Engineer: The target is a DUF488 family protein from a Verrucomicrobiaceae bacterium, possibly just one domain of it.

Target sequence: MPVHLYRYGTPRQLGEGVRIGVARHAPVGVRREDRARQGWFDSWLPLLAPPDALAADYAERRISAAVFRRGYRAAMEHSAPCRQVIRLLAAFSRTAPVSLGCFCRDEESCHRSILRELVLKNLPPGPHPPEPDAGTVERYASPVCLSAWFENGLL

Starting minibinder: MSAEDLYYLLKAYLKHAEGWGKDSVKADIKEFFNFFDYFKDDDGYEFKEYEKKIKELVEEFLKSR

Analyst: Every structure and outcome here is computed, and none is measured by experiment.

Engineer: What does D28N do, in the binder's second helix?

Analyst: It ranks better and becomes the reference. Like the aspartate, N28 lies against target F92 and hydrogen bonds to T95, but it also touches A91 and bonds to its backbone. An amide can donate a hydrogen bond where a carboxylate cannot, which probably explains the gain. Binder Y13 also picks up a bond to target T95.

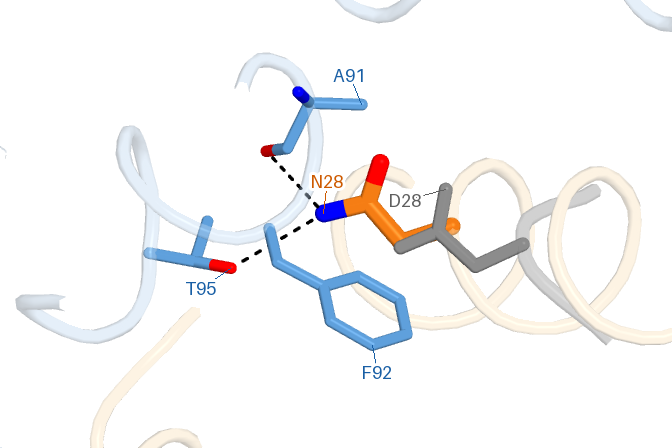
D28N beside target A91, F92 and T95, with the old side chain gray, the new one orange and target residues blue. Throughout, dashed lines are the polar contacts of just the one model drawn; some don't hold up in repeat predictions, and the text doesn't count them.

Engineer: What about H16L+L62F, in the first and third helices?

Analyst: Predicted affinity falls sharply, so both are dropped. L16 keeps the histidine's contacts with target G17 and V18 and adds A96, but cannot hydrogen bond to the G17 backbone. Binder F62 settles against target F150 and L154, where leucine only grazed F150. Neither edit can be blamed individually.

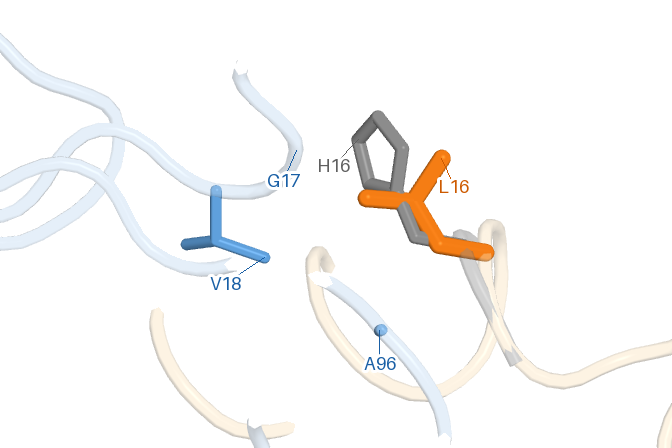
H16L with target G17, V18 and A96.

Engineer: And I29Y, in the second helix?

Analyst: It ranks far worse and is discarded. Isoleucine rests on target F150, whereas tyrosine finds no lasting partner. The binder shifts, and its first helix loses contacts with target V18 and S43. The larger ring probably doesn't fit.

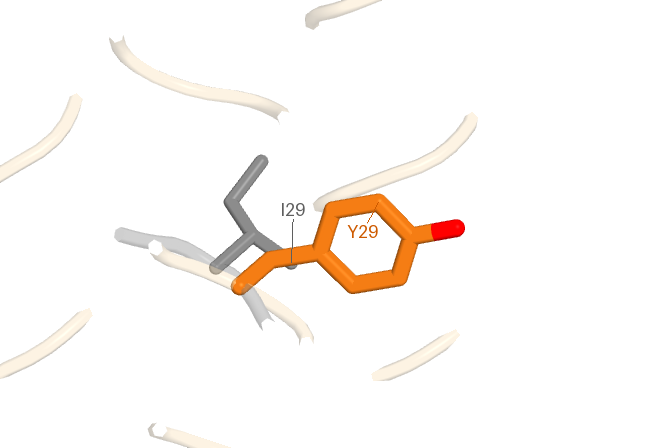
I29Y with the old binder laid onto the new pose and no target residue near enough to draw.

Engineer: How does W20K+S24I fare, in the loop and the adjoining second helix?

Analyst: Predicted affinity rises, and both edits join the reference. K20 still touches target T95, though without tryptophan's backbone hydrogen bond. I24 lies against target T95 and P127, where serine made little contact. The added nonpolar surface may help, but the two edits aren't separated.

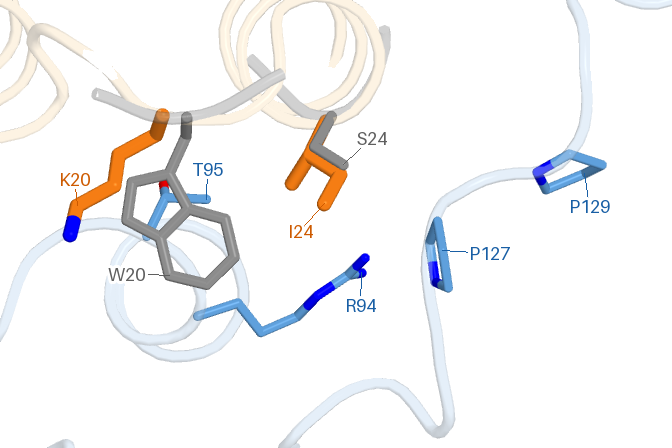
W20K+S24I near target R94, T95, P127 and P129.

Engineer: Does N34Q, in the second helix, matter?

Analyst: The ranking hardly moves, so N34 stays. Asparagine hydrogen bonds to target S147, while the longer glutamine only brushes it. That bond appears dispensable.

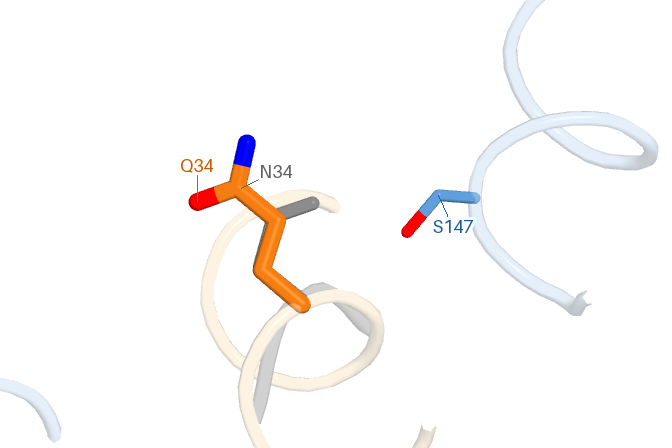
N34Q beside target S147.

Engineer: What comes of D5E+F35V, in the first and second helices?

Analyst: The pair ranks better and is carried forward. E5 keeps aspartate's contacts with target S43 and W44, adds a hydrogen bond to the W44 backbone, and forms salt bridges with R32 and R35. Binder V35 retains target Q84 and L88 but gives up V85, which binder F39 now touches. Glutamate's longer reach toward the arginines is a plausible cause, though the smaller valine may contribute.

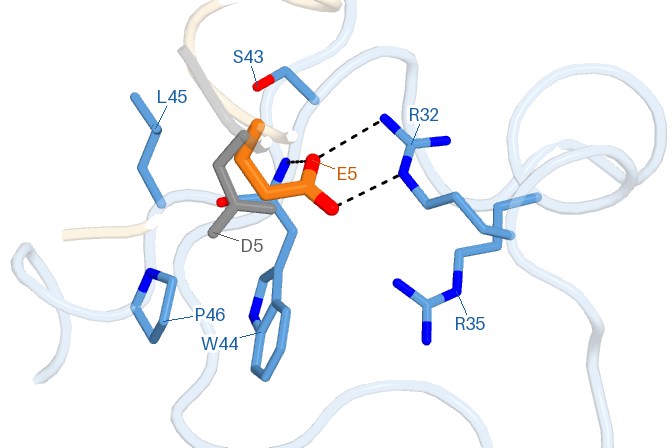
D5E among target R32, R35, S43 and W44.

Engineer: And V25I+E31F, both in the second helix?

Analyst: Predicted affinity is about level, and neither is kept. F31 spreads beyond glutamate's contact with target L88 to R87, A91 and the prolines around P130. However, binder position 25 loses target T95, and binder N28 loses A91. Gains and losses may cancel.

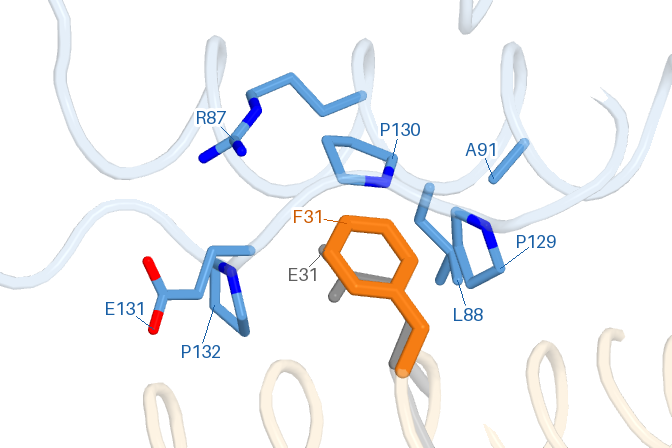
E31F with target R87, L88, A91, P129, P130 and P132.

Engineer: What if the pair is A12K+E31F, bringing in the first helix?

Analyst: That is predicted to be very harmful, and the reference stands. The binder moves. Its position 12 leaves target V18 and D42 for Q84, and F31 lands against target L45, L88, L89 and Y140. Binder E5 loses its salt bridge to target R32. F31 caused no such shift in the previous round, so lysine or the combination may be responsible.

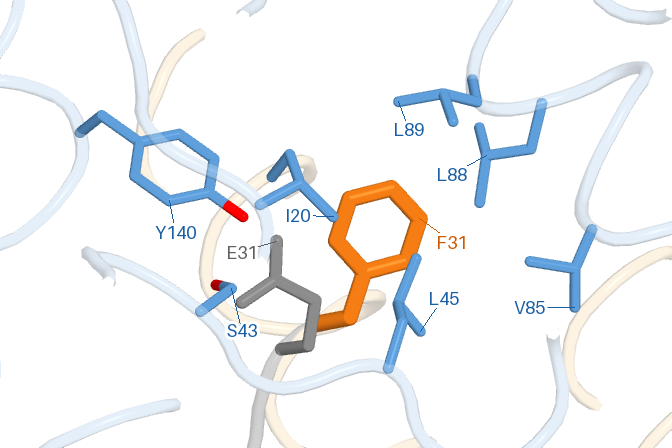
E31F near target L45, L88, L89 and Y140, with the old binder laid onto the new pose.

Engineer: Then what does A12K do alone?

Analyst: It is predicted to be harmless, with no gain to justify keeping it. Lysine holds alanine's contacts with target V18 and D42 and adds a salt bridge to D42. The previous round's drop therefore seems to come from the combination.

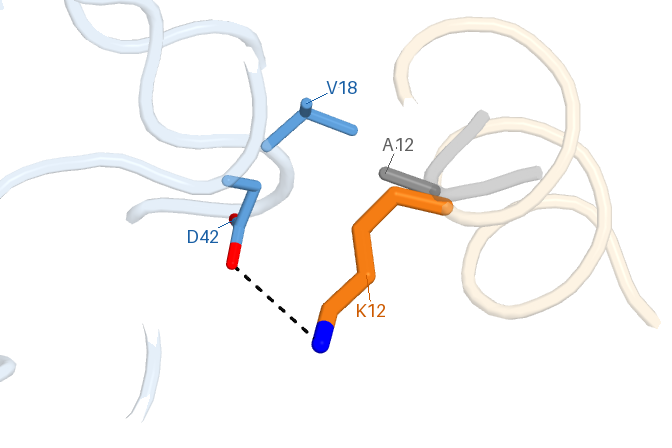
A12K beside target V18 and D42.

Engineer: How about Y8Q+Y13L, both in the first helix?

Analyst: Predicted affinity decreases steeply, and both tyrosines stay. Y8 leans on target R32, while glutamine merely skims S43. Y13 covers target F92 and A96 and hydrogen bonds to T95, while leucine, lacking a hydroxyl, ends up on L88, L89 and F92. The pose shifts and binder E5 loses its salt bridges. Either ring could be helping to hold the helix in place.

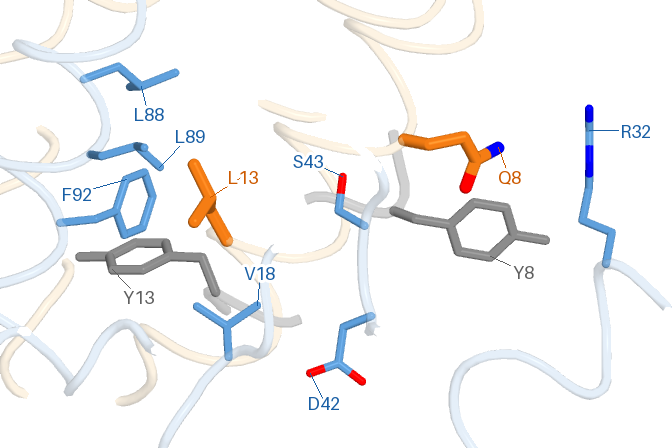
Y8Q+Y13L with target R32, S43, L88, L89 and F92.

Engineer: And A12K+H16E, along the same helix?

Analyst: It ranks alongside the reference and isn't adopted. Binder K12 still touches target V18 and D42 but sits near the like charge of target R12. Binder E16 stays on target G17 and V18 without histidine's hydrogen bond. Losing that bond is thus unlikely to explain the H16L+L62F result by itself.

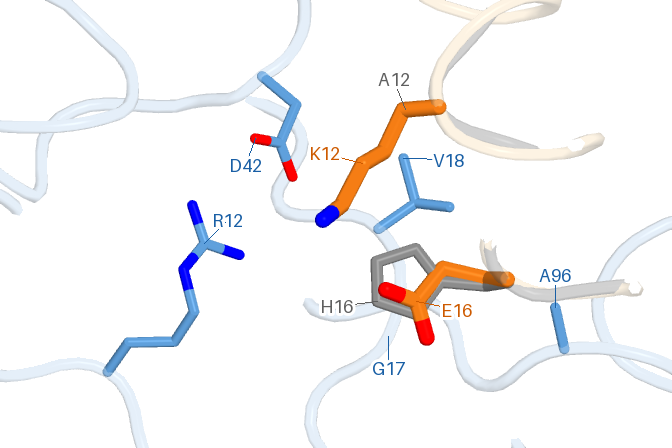
A12K+H16E near target R12, G17, V18 and D42.

Engineer: What happens with Y13A+I54M, in the first and third helices?

Analyst: The pair ranks much worse and is set aside. No reliable binding arrangement emerges, so new contacts can't be described. Alanine removes the ring and hydroxyl that met target F92, T95 and A96, and methionine replaces an isoleucine resting on target L146. Both replacements of binder Y13 accompany large drops, which suggests it matters, though neither came alone.

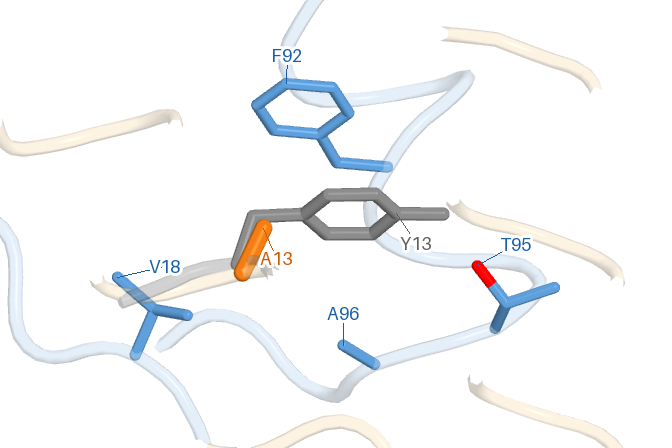
Y13A laid onto the earlier design's pose, with target V18, F92, T95 and A96.

Engineer: What of K20Y+Y45E, in the loop and third helix?

Analyst: Predicted affinity is essentially unchanged, as is the reference. Y20 touches target T95 as lysine does and regains the backbone hydrogen bond tryptophan had. Binder position 45 has no consistent target partner either way. The loop position seems tolerant.

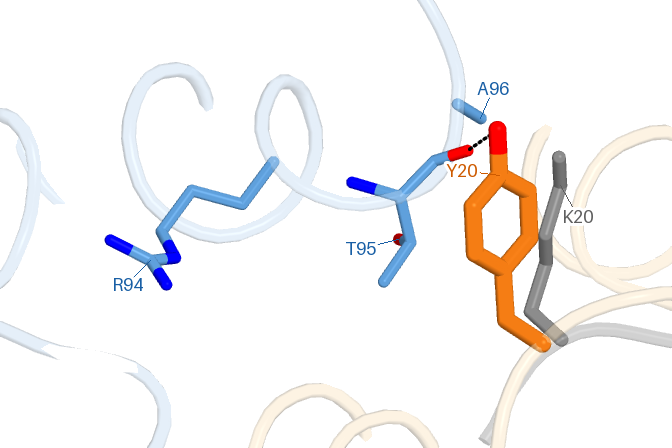
K20Y beside target R94, T95 and A96.

Engineer: And L9Y+A17L, in the first helix?

Analyst: Predicted affinity falls a long way, so neither is retained. L9 nestles among target I20, S43, L89 and F92. Tyrosine trades S43 for L45 and L88, while binder L17 presses on target T95, which alanine scarcely reached. Binder E5 loses its bonds to target R35, S43 and W44. Extra bulk at either position may push the helix out of place.

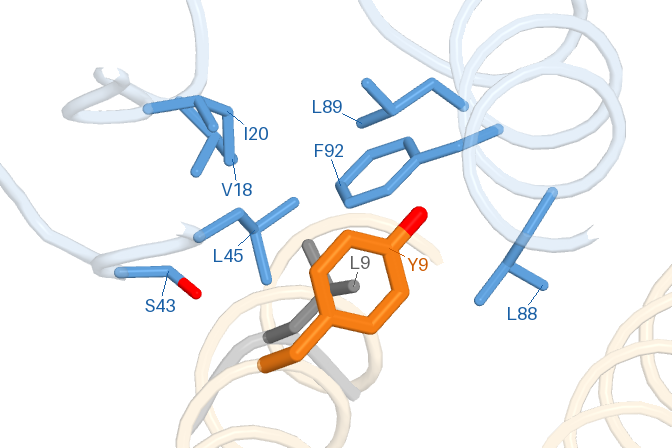
L9Y among target I20, S43, L45, L88, L89 and F92.

Engineer: How does A12V+E51R do, in the first and third helices?

Analyst: It is predicted to be harmless but no better, and is left out. Valine touches target V18 and D42 just as alanine does. Arginine gives up glutamate's contact with target L146, apparently at little cost.

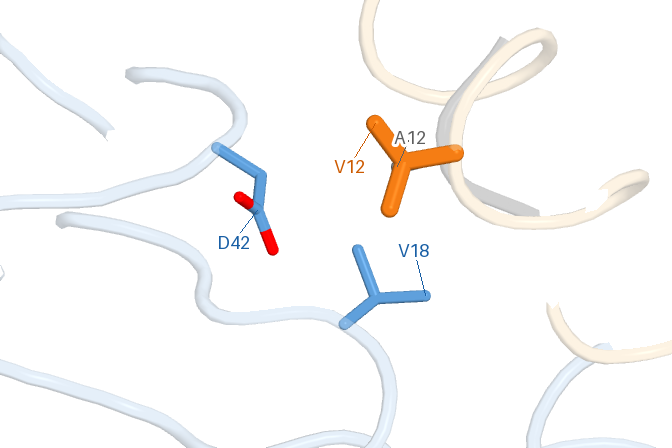
A12V beside target V18 and D42.

Engineer: What about E4P+L10I, early in the first helix?

Analyst: The ranking is about the same, so the reference holds. P4 rests against target R32, which glutamate hardly reached, and proline is often tolerated in a helix's first turn. Binder position 10 remains at the fringe of target F92 with either side chain.

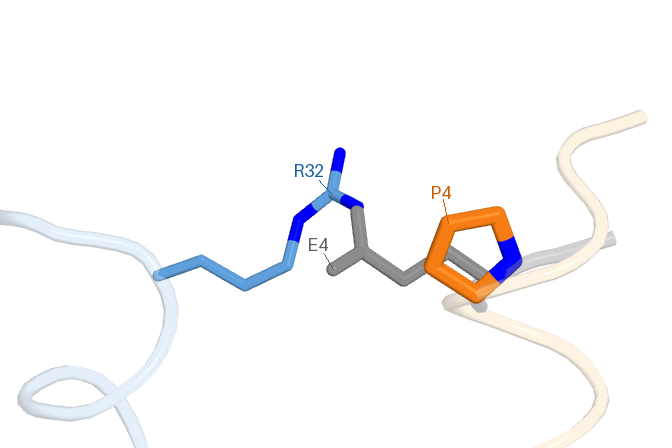
E4P beside target R32.

Engineer: And F32V, in the second helix?

Analyst: It ranks worse, and phenylalanine stays. Valine still touches target L88 and F92, but probably covers that hydrophobic surface less fully. Nearby, binder N34 loses its bond to target S147, and binder V35 loses Q84.

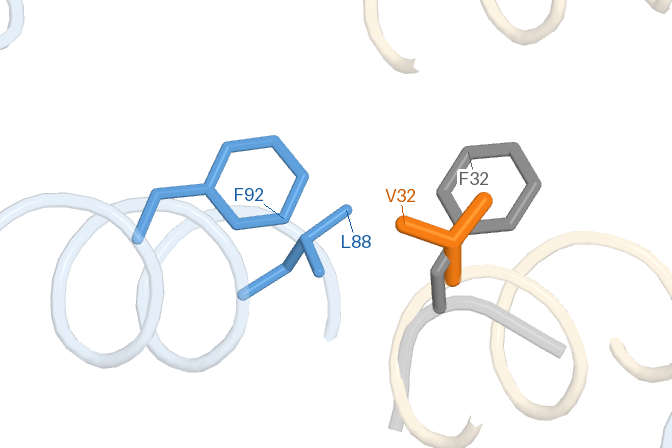
F32V against target L88 and F92.

Engineer: What does L9R+E59L do, in the first and third helices?

Analyst: The pair is predicted to be strongly harmful and is rejected. The complex can't be modelled with confidence. Arginine would put a charge into the largely nonpolar pocket that leucine fills between target I20, L89 and F92. That seems the likelier cause, but replacing binder E59, which lies on target W149, can't be excluded.

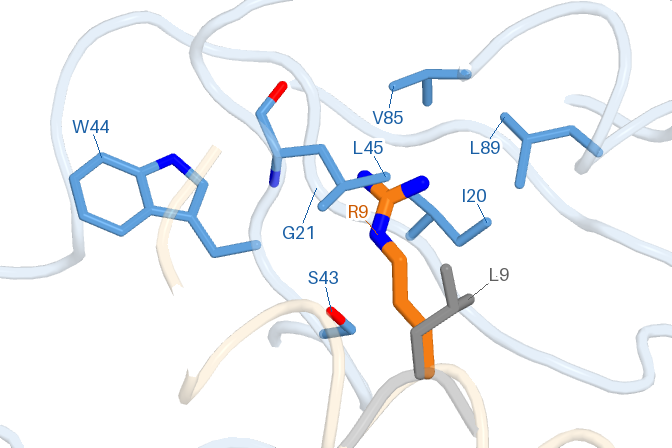
L9R laid onto the earlier design's pose, with target I20, S43, L45, V85 and L89.

Engineer: Which design comes out best overall?

Analyst: The one carrying D5E+W20K+S24I+D28N+F35V. It ranks far better than the start, and its interface is predicted with confidence.

Final sequence: MSAEELYYLLKAYLKHAEGKGKDIVKANIKEFFNVFDYFKDDDGYEFKEYEKKIKELVEEFLKSR

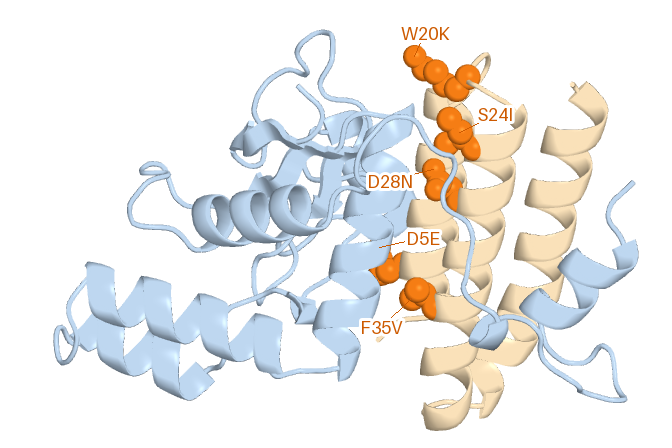
The whole final complex, with the target pale blue, the binder pale orange and side chains that differ from the start as orange spheres.

Engineer: So what does this target want from a binder?

Analyst: The predictions favor close-fitting hydrophobic cover of target I20, L88, L89 and F92, supplied by leucine at binder position 9, tyrosine at 13 and phenylalanine at 32. Around it, they favor a neutral amide at binder 28 for the target's A91 backbone and T95. Glutamate at binder 5, reaching target R32 and R35, and isoleucine at 24, against T95, also look useful, although each arrived with a partner edit.

A further patch, target L146, W149 and F150, meets binder I29, F33, I54 and V58, and there position 29 prefers isoleucine to tyrosine. Binder positions 4, 12, 20 and 34 accept substitutions, but extra contacts there don't reliably raise predicted affinity.

The models argue against shrinking binder F32 or putting a bulky ring at 29. Less certainly, because the edits were paired, they disfavor removing Y13 or placing bulk or charge at 9. Edits tolerated separately also need checking together, since they can still displace the binder.